# Tuning a minibinder against the flagellar chaperone FliS

Our target was FliS, a flagellar secretion chaperone from Epsilonproteobacteria: MTSNLAYNTYAQNNIGVESPEKLIQMMYEGILRFNMQAKRSMNENDIERRTYWINRSSAVISELINVLDYNQGDVSHYLAGLYTYQLRLLVEANLHNDSTKLDEINQVFKGLLEAWKESTNVASQA

Our starting point was this 76-residue minibinder: MISALLMAVFLLFFLISLAGKGSEKAKKLKKRVKRRAARGDEEAVQEDFDEFVESSNFPDWYKEKVRERRRKRRRR

Predicted starting complex, target first:
Amino acid sequence: MTSNLAYNTYAQNNIGVESPEKLIQMMYEGILRFNMQAKRSMNENDIERRTYWINRSSAVISELINVLDYNQGDVSHYLAGLYTYQLRLLVEANLHNDSTKLDEINQVFKGLLEAWKESTNVASQA
Amino acid sequence: MISALLMAVFLLFFLISLAGKGSEKAKKLKKRVKRRAARGDEEAVQEDFDEFVESSNFPDWYKEKVRERRRKRRRR
Repeated sequence: MTSNLAYNTYAQNNIGVESPEKLIQMMYEGILRFNMQAKRSMNENDIERRTYWINRSSAVISELINVLDYNQGDVSHYLAGLYTYQLRLLVEANLHNDSTKLDEINQVFKGLLEAWKESTNVASQA
Repeated sequence: MISALLMAVFLLFFLISLAGKGSEKAKKLKKRVKRRAARGDEEAVQEDFDEFVESSNFPDWYKEKVRERRRKRRRR
């Protein structure tokens, strides 16, 4: 009952149940979880599961890129570049079975998640 | 419906976090951004972001993009 996939499926079936801000938070949380599962698969030498979890992480990052509104200013361009770089790191992690790349990616998304939570808290107080 | 104000605050807080420690300069900037965001001052928050990028260890190509954006923003 703790899978981000199950939660995302529920949100899609109930359009308007979750705010856009909460959806972004869940996407960051999903990336972190999928990358941790990929790292576990690397430790178990399970190439098929490693690739599965990396692909799921990549899909969420691609969706983050897809929902960017470039009309909202220059910040969206920075985020697009940052997310694209994370996609390249995921490819390298899988190609080289390199869990240090997964650690680097998760450091970034932990920072993004914490900043997102802090900034949405500020907006809700206004 | 993610506002430009929220995106600017978000990314600035992220970049401050990446710069590391809670230096006094970072604390003052974060407090100013919170105050400006609370009153909806989107332009001021965007300027705070651009100033932070200029003063930080970002690649020169990105700093040039920020400088061009700042020039465009100041036109009337």

Let's look at the site. The binder's first helix lay along a largely hydrophobic, helical surface that included target V75, Y78, L79, L82, L112 and W116. Acidic residues flanked it: target E118 paired with binder K30 and K34, and target D74 with binder R69.

Every structure and binding call you will meet here was computed rather than measured. Each candidate was built on the best design so far, which we'll call the reference, and judged against it.

## 1. K30Y

Following K30Y, predicted binding to FliS was reduced. K30, in binder helix 2, had formed a salt bridge with target E118, which a neutral tyrosine cannot reproduce. Losing that pairing is a plausible cause, although the candidate could not be placed reliably on the target.

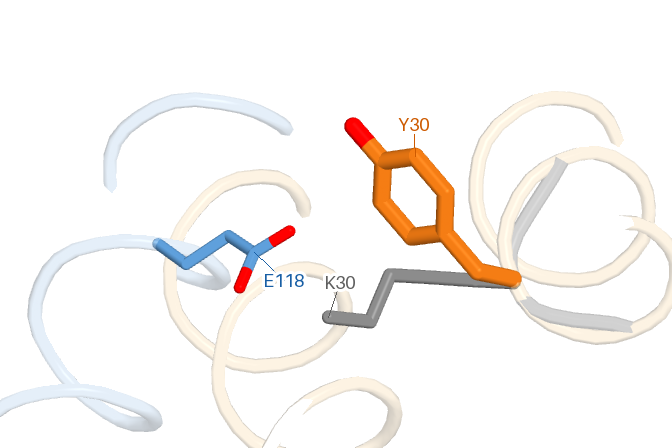
K30Y overlaid on the earlier pose near target E118, with the old side chain gray, the new one orange and target residues blue. Only one of the repeated predictions is pictured each time, with dashes for its possible hydrogen bonds; the text counts only contacts that most of the models share.

## 2. R69N

The computed call for R69N was that binding stayed about flat. In binder helix 4, asparagine traded the salt bridge with target D74 for a hydrogen bond and packing against the same residue. That apparently compensated, but with no gain, the reference kept its arginine.

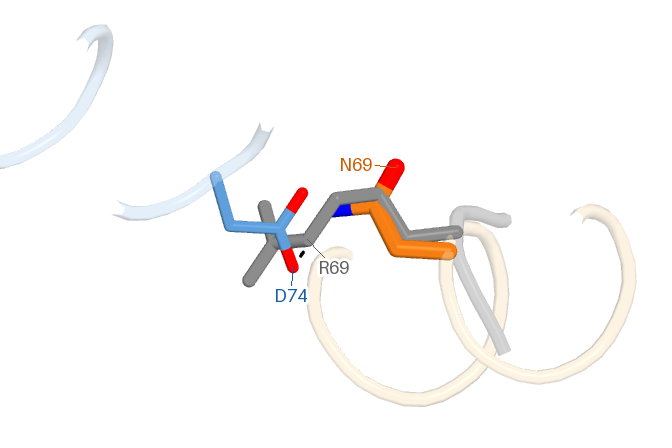
R69N beside target D74.

## 3. L6A

Between L6A and the reference, the predicted advantage went to the reference. L6, in binder helix 1, had nestled against target E21, W116, S119 and T120. The candidate had no trustworthy pose, but alanine's lone methyl group was probably too small to fill that space.

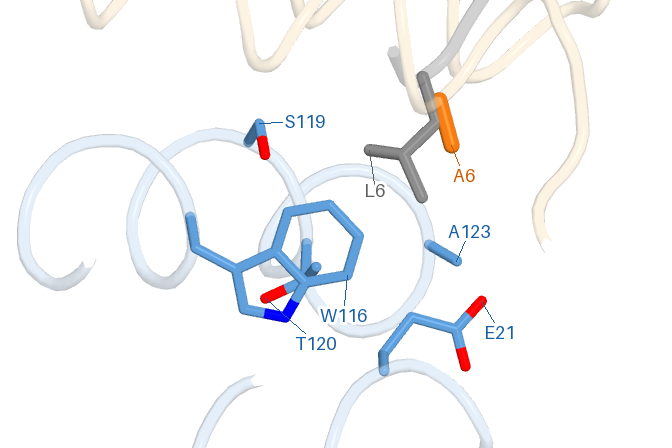
L6A superimposed on the earlier pose, with target E21, W116, S119 and T120.

## 4. F14Y

Once F14Y was introduced, the design was predicted to bind more tightly, and it became the reference. Both rings sat in helix 1 against target L82, G111 and L112. Nearby, binder F10 gained a backbone hydrogen bond to target S119, so the added hydroxyl may have subtly changed how the helix was seated.

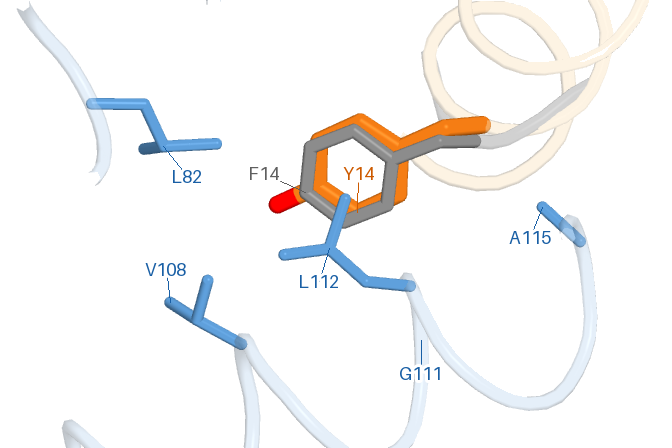
F14Y among target L82, V108, G111, L112 and A115.

## 5. E64K

Following E64K, modelled binding was enhanced, and this substitution was carried forward too. Neither residue at this helix 4 position kept a steady contact with FliS, but the neighboring binder K65 gained a salt bridge with target D74. Replacing a negative charge with a positive one may have suited the helix to that acidic edge.

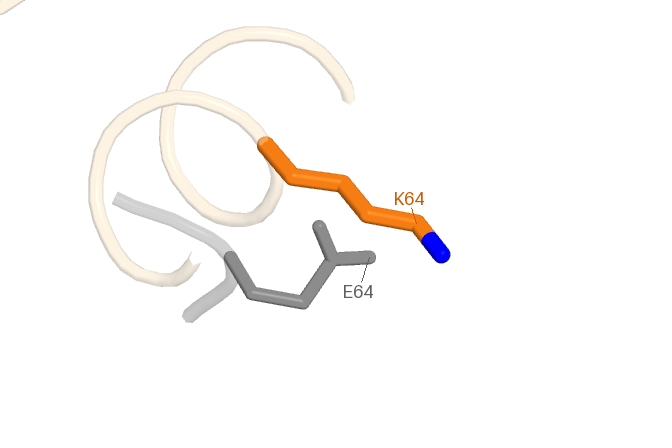
E64K, with no target residue near enough to draw.

## 6. R69Q

For R69Q, the prediction was that binding went down. Glutamine gave up the salt bridge to target D74 and leaned on target Y78, while binder M1 picked up target P20. Recall that asparagine, also neutral, had stayed on D74 and tied, albeit in an earlier reference. Engaging D74 may therefore have mattered more than charge alone.

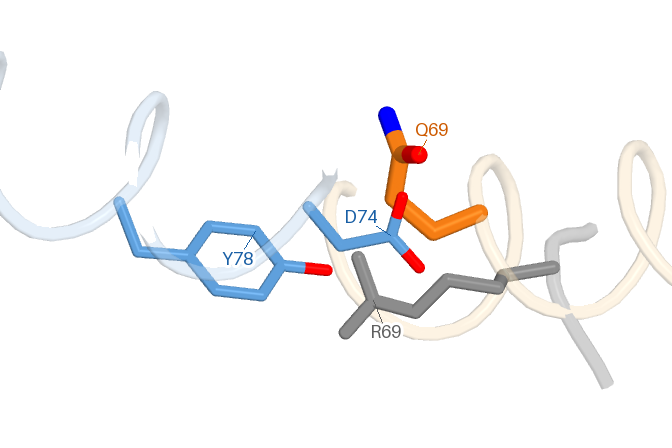
R69Q with target D74 and Y78, the old binder overlaid on the new pose.

## 7. M7L

Set against M7L, the reference held the advantage in computed binding. M7, in binder helix 1, had packed against target V75 and W116, whereas leucine only grazed these and target Q72 and S76. Both side chains are hydrophobic, but the shorter, branched leucine presumably lacked methionine's reach.

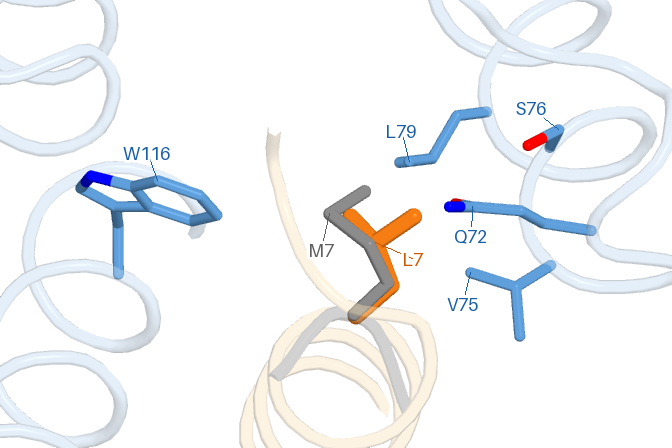
M7L amid target Q72, V75, S76, L79 and W116.

## 8. L11M

With L11M in place, the design became a weaker binder in the prediction. This helix 1 position kept target V75 and Y78 and added L79, while binder I2 gained contact with target E21 and lost I24. These contacts don't readily explain the decline, though ordering a flexible methionine may have carried a cost.

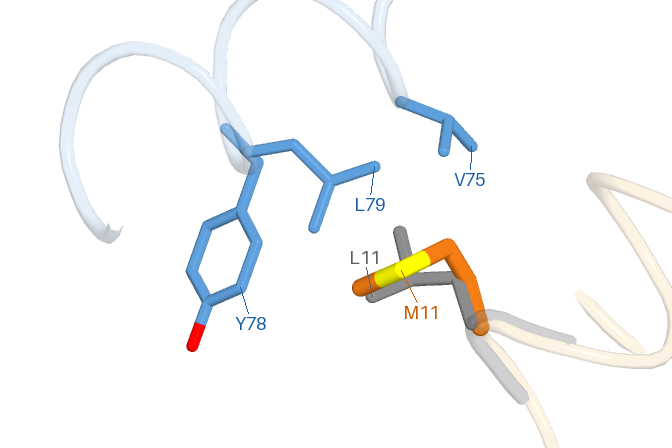
L11M against target V75, Y78 and L79.

## 9. K30Y

Following K30Y, now made on the F14Y/E64K reference, predicted binding was sharply reduced. Again the salt bridge to target E118 was removed, and again no dependable pose emerged. A loss in both backgrounds strengthened the case for a positive charge here.

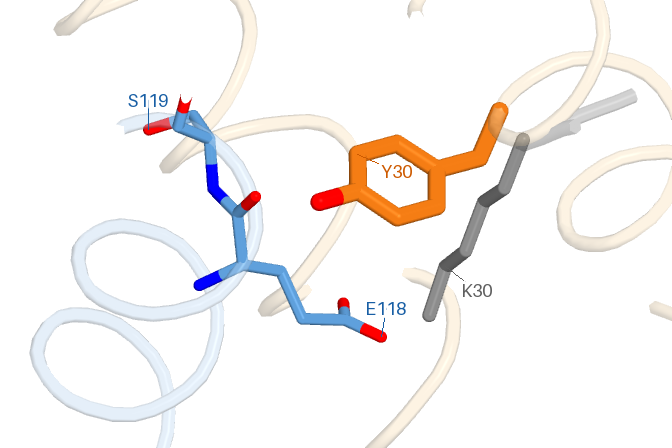
K30Y laid over the earlier pose, near target E118 and S119.

## 10. M7F

The computed call for M7F was that binding fell steeply. The ring kept target W116, left V75, and reached L68, Q72 and L79. Over at target D74, binder R69 gained packing and binder Y62 lost it. Taken with the leucine result, this suggested that position 7 needed a slender, flexible chain more than hydrophobic bulk.

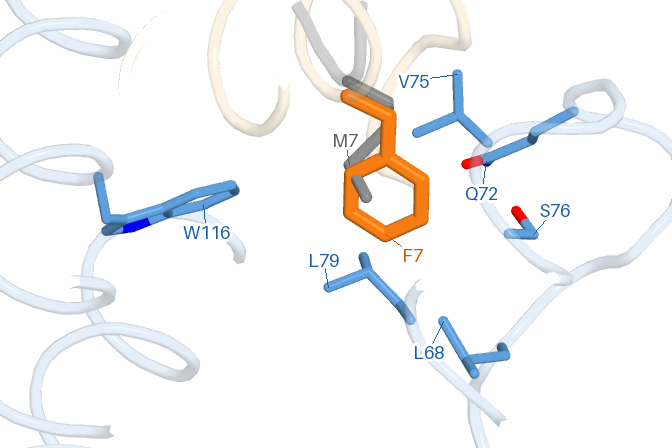
M7F surrounded by target L68, Q72, V75, L79 and W116.

## 11. A37R

In A37R versus the reference, modelled binding favored the reference. A37, in binder helix 2, had just brushed target V122, and arginine did no more than brush S119. Binder K65 gained packing against target D74, but binder V9 lost its hold on target S119. Perhaps the long side chain disturbed helix 1 while offering little itself.

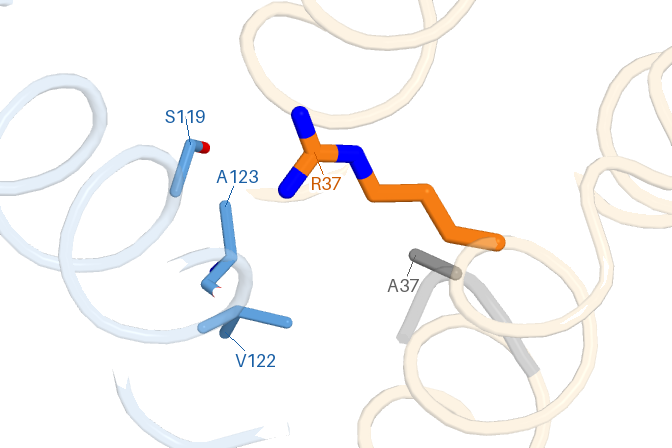
A37R near target S119, V122 and A123.

## 12. V66I

Once V66I was introduced, the design was expected to bind more weakly. Neither side chain, in binder helix 4, touched FliS consistently, and binder I2 again gained target E21 and lost I24. The contacts offered no clear explanation.

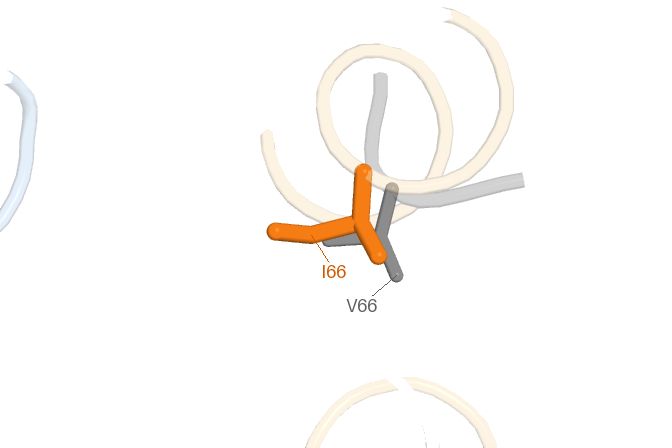
V66I, with no target residue within drawing distance.

## 13. A8L

Following A8L, predicted binding was greatly enhanced, giving us a new reference. Alanine, in binder helix 1, had scarcely reached target V75, whereas leucine packed against it, probably covering hydrophobic surface that had been left open. Binder I2 also shifted from target I24 to E21, but it had done so in the losing L11M and V66I candidates, so that was an unlikely cause.

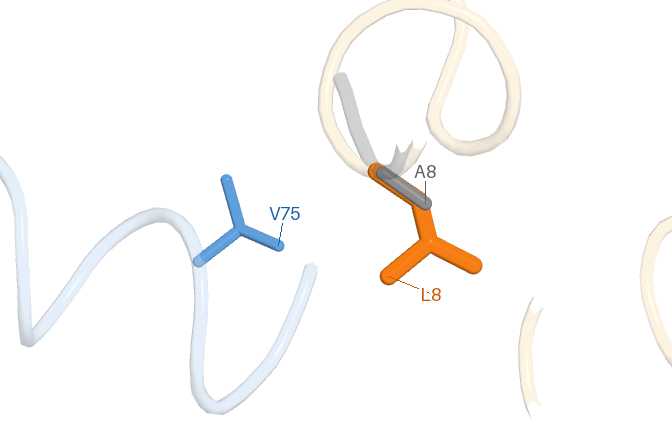
A8L next to target V75.

## 14. F49I

For F49I, the modelled call was a large drop in binding. Neither residue, in binder helix 3, made lasting contact with FliS. Yet binder L8 lost target V75, and binder Y62 lost its hydrogen bond and packing with target D74, although binder Y14 gained target Y78. The phenylalanine may have supported the fold that positioned those residues.

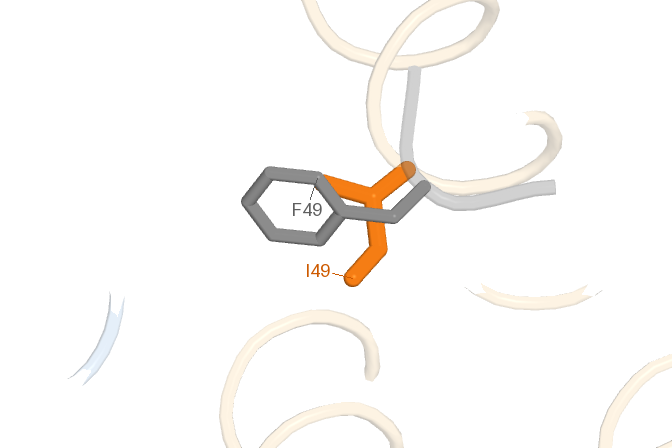
F49I, with no target residue close enough to show.

## 15. Y14F

Between the reversion Y14F and the reference, the predicted advantage lay with the reference. The ring still met target L82, G111 and L112, but binder I2 lost target E21 and binder L8 lost target V75. Tyrosine had now been preferred in both directions, consistent with an effect on the seating of helix 1.

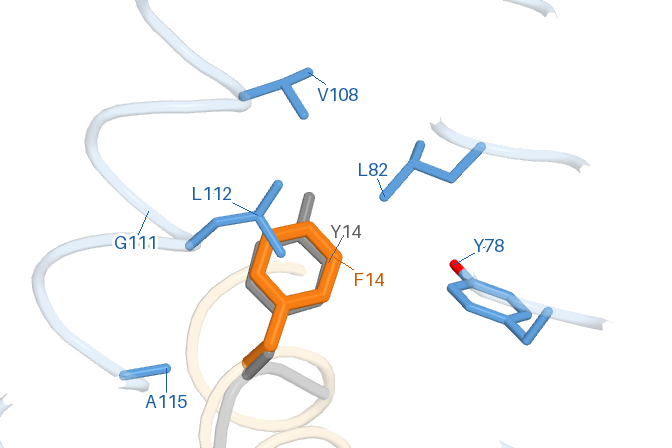
Y14F among target Y78, L82, G111 and L112.

## 16. S23P

Once S23P was introduced, the design became a much weaker binder by prediction. This loop position had no stable contact with FliS before or after. Binder M1 gained target P20, and binder Y62 lost its packing against target D74. Proline restricts the backbone and lacks an amide hydrogen, so it may have distorted the connection between helices 1 and 2.

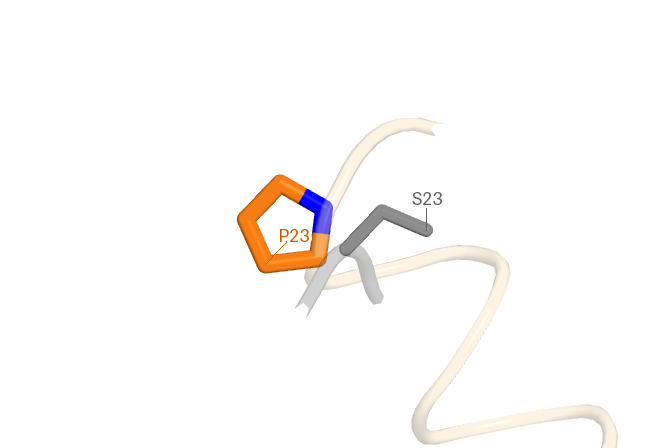
S23P, with no target residue near enough to appear.

## The final design and what FliS wants

The best design overall carried A8L/F14Y/E64K and was predicted to bind far better than the start, with a confidently modelled interface.

Here is its sequence: MISALLMLVFLLFYLISLAGKGSEKAKKLKKRVKRRAARGDEEAVQEDFDEFVESSNFPDWYKKKVRERRRKRRRR

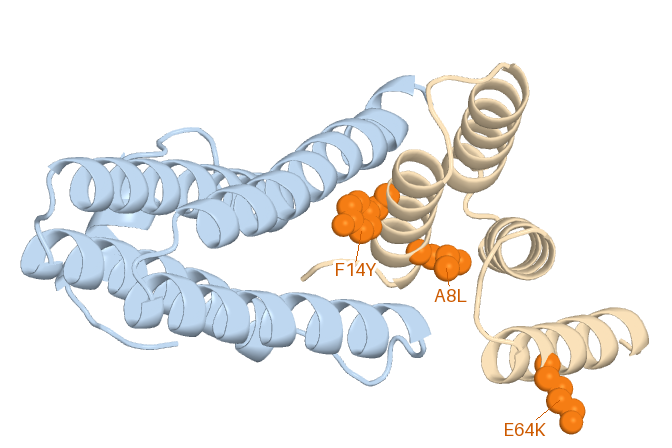
The final complex, with FliS pale blue, the binder pale orange and the A8L/F14Y/E64K side chains as orange spheres.

So what should you take away? The predictions favored a hydrophobic first helix with closely fitted side chains. Binder L6 and a slender M7 lay against target W116, while leucines at binder positions 8 and 11 covered target V75. At position 14, tyrosine was preferred to phenylalanine beside target L82, G111 and L112. Binder I2, V9, F10, F13 and L15 also lined the interface, though they were never varied.

Around that core, the predictions favored partners for the acidic edges: binder K30 and K34 at target E118, and binder Y62, K65 and R69 at target D74. Asparagine was tolerated at binder position 69, and lysine was preferred to glutamate at 64.

They argued against shrinking binder L6, putting a branch or ring at M7, swapping L11 for methionine, placing arginine at 37, or letting go of either target acid. They also favored leaving binder S23, F49 and V66 alone, since substitutions there lowered predicted binding even without steady contact with FliS.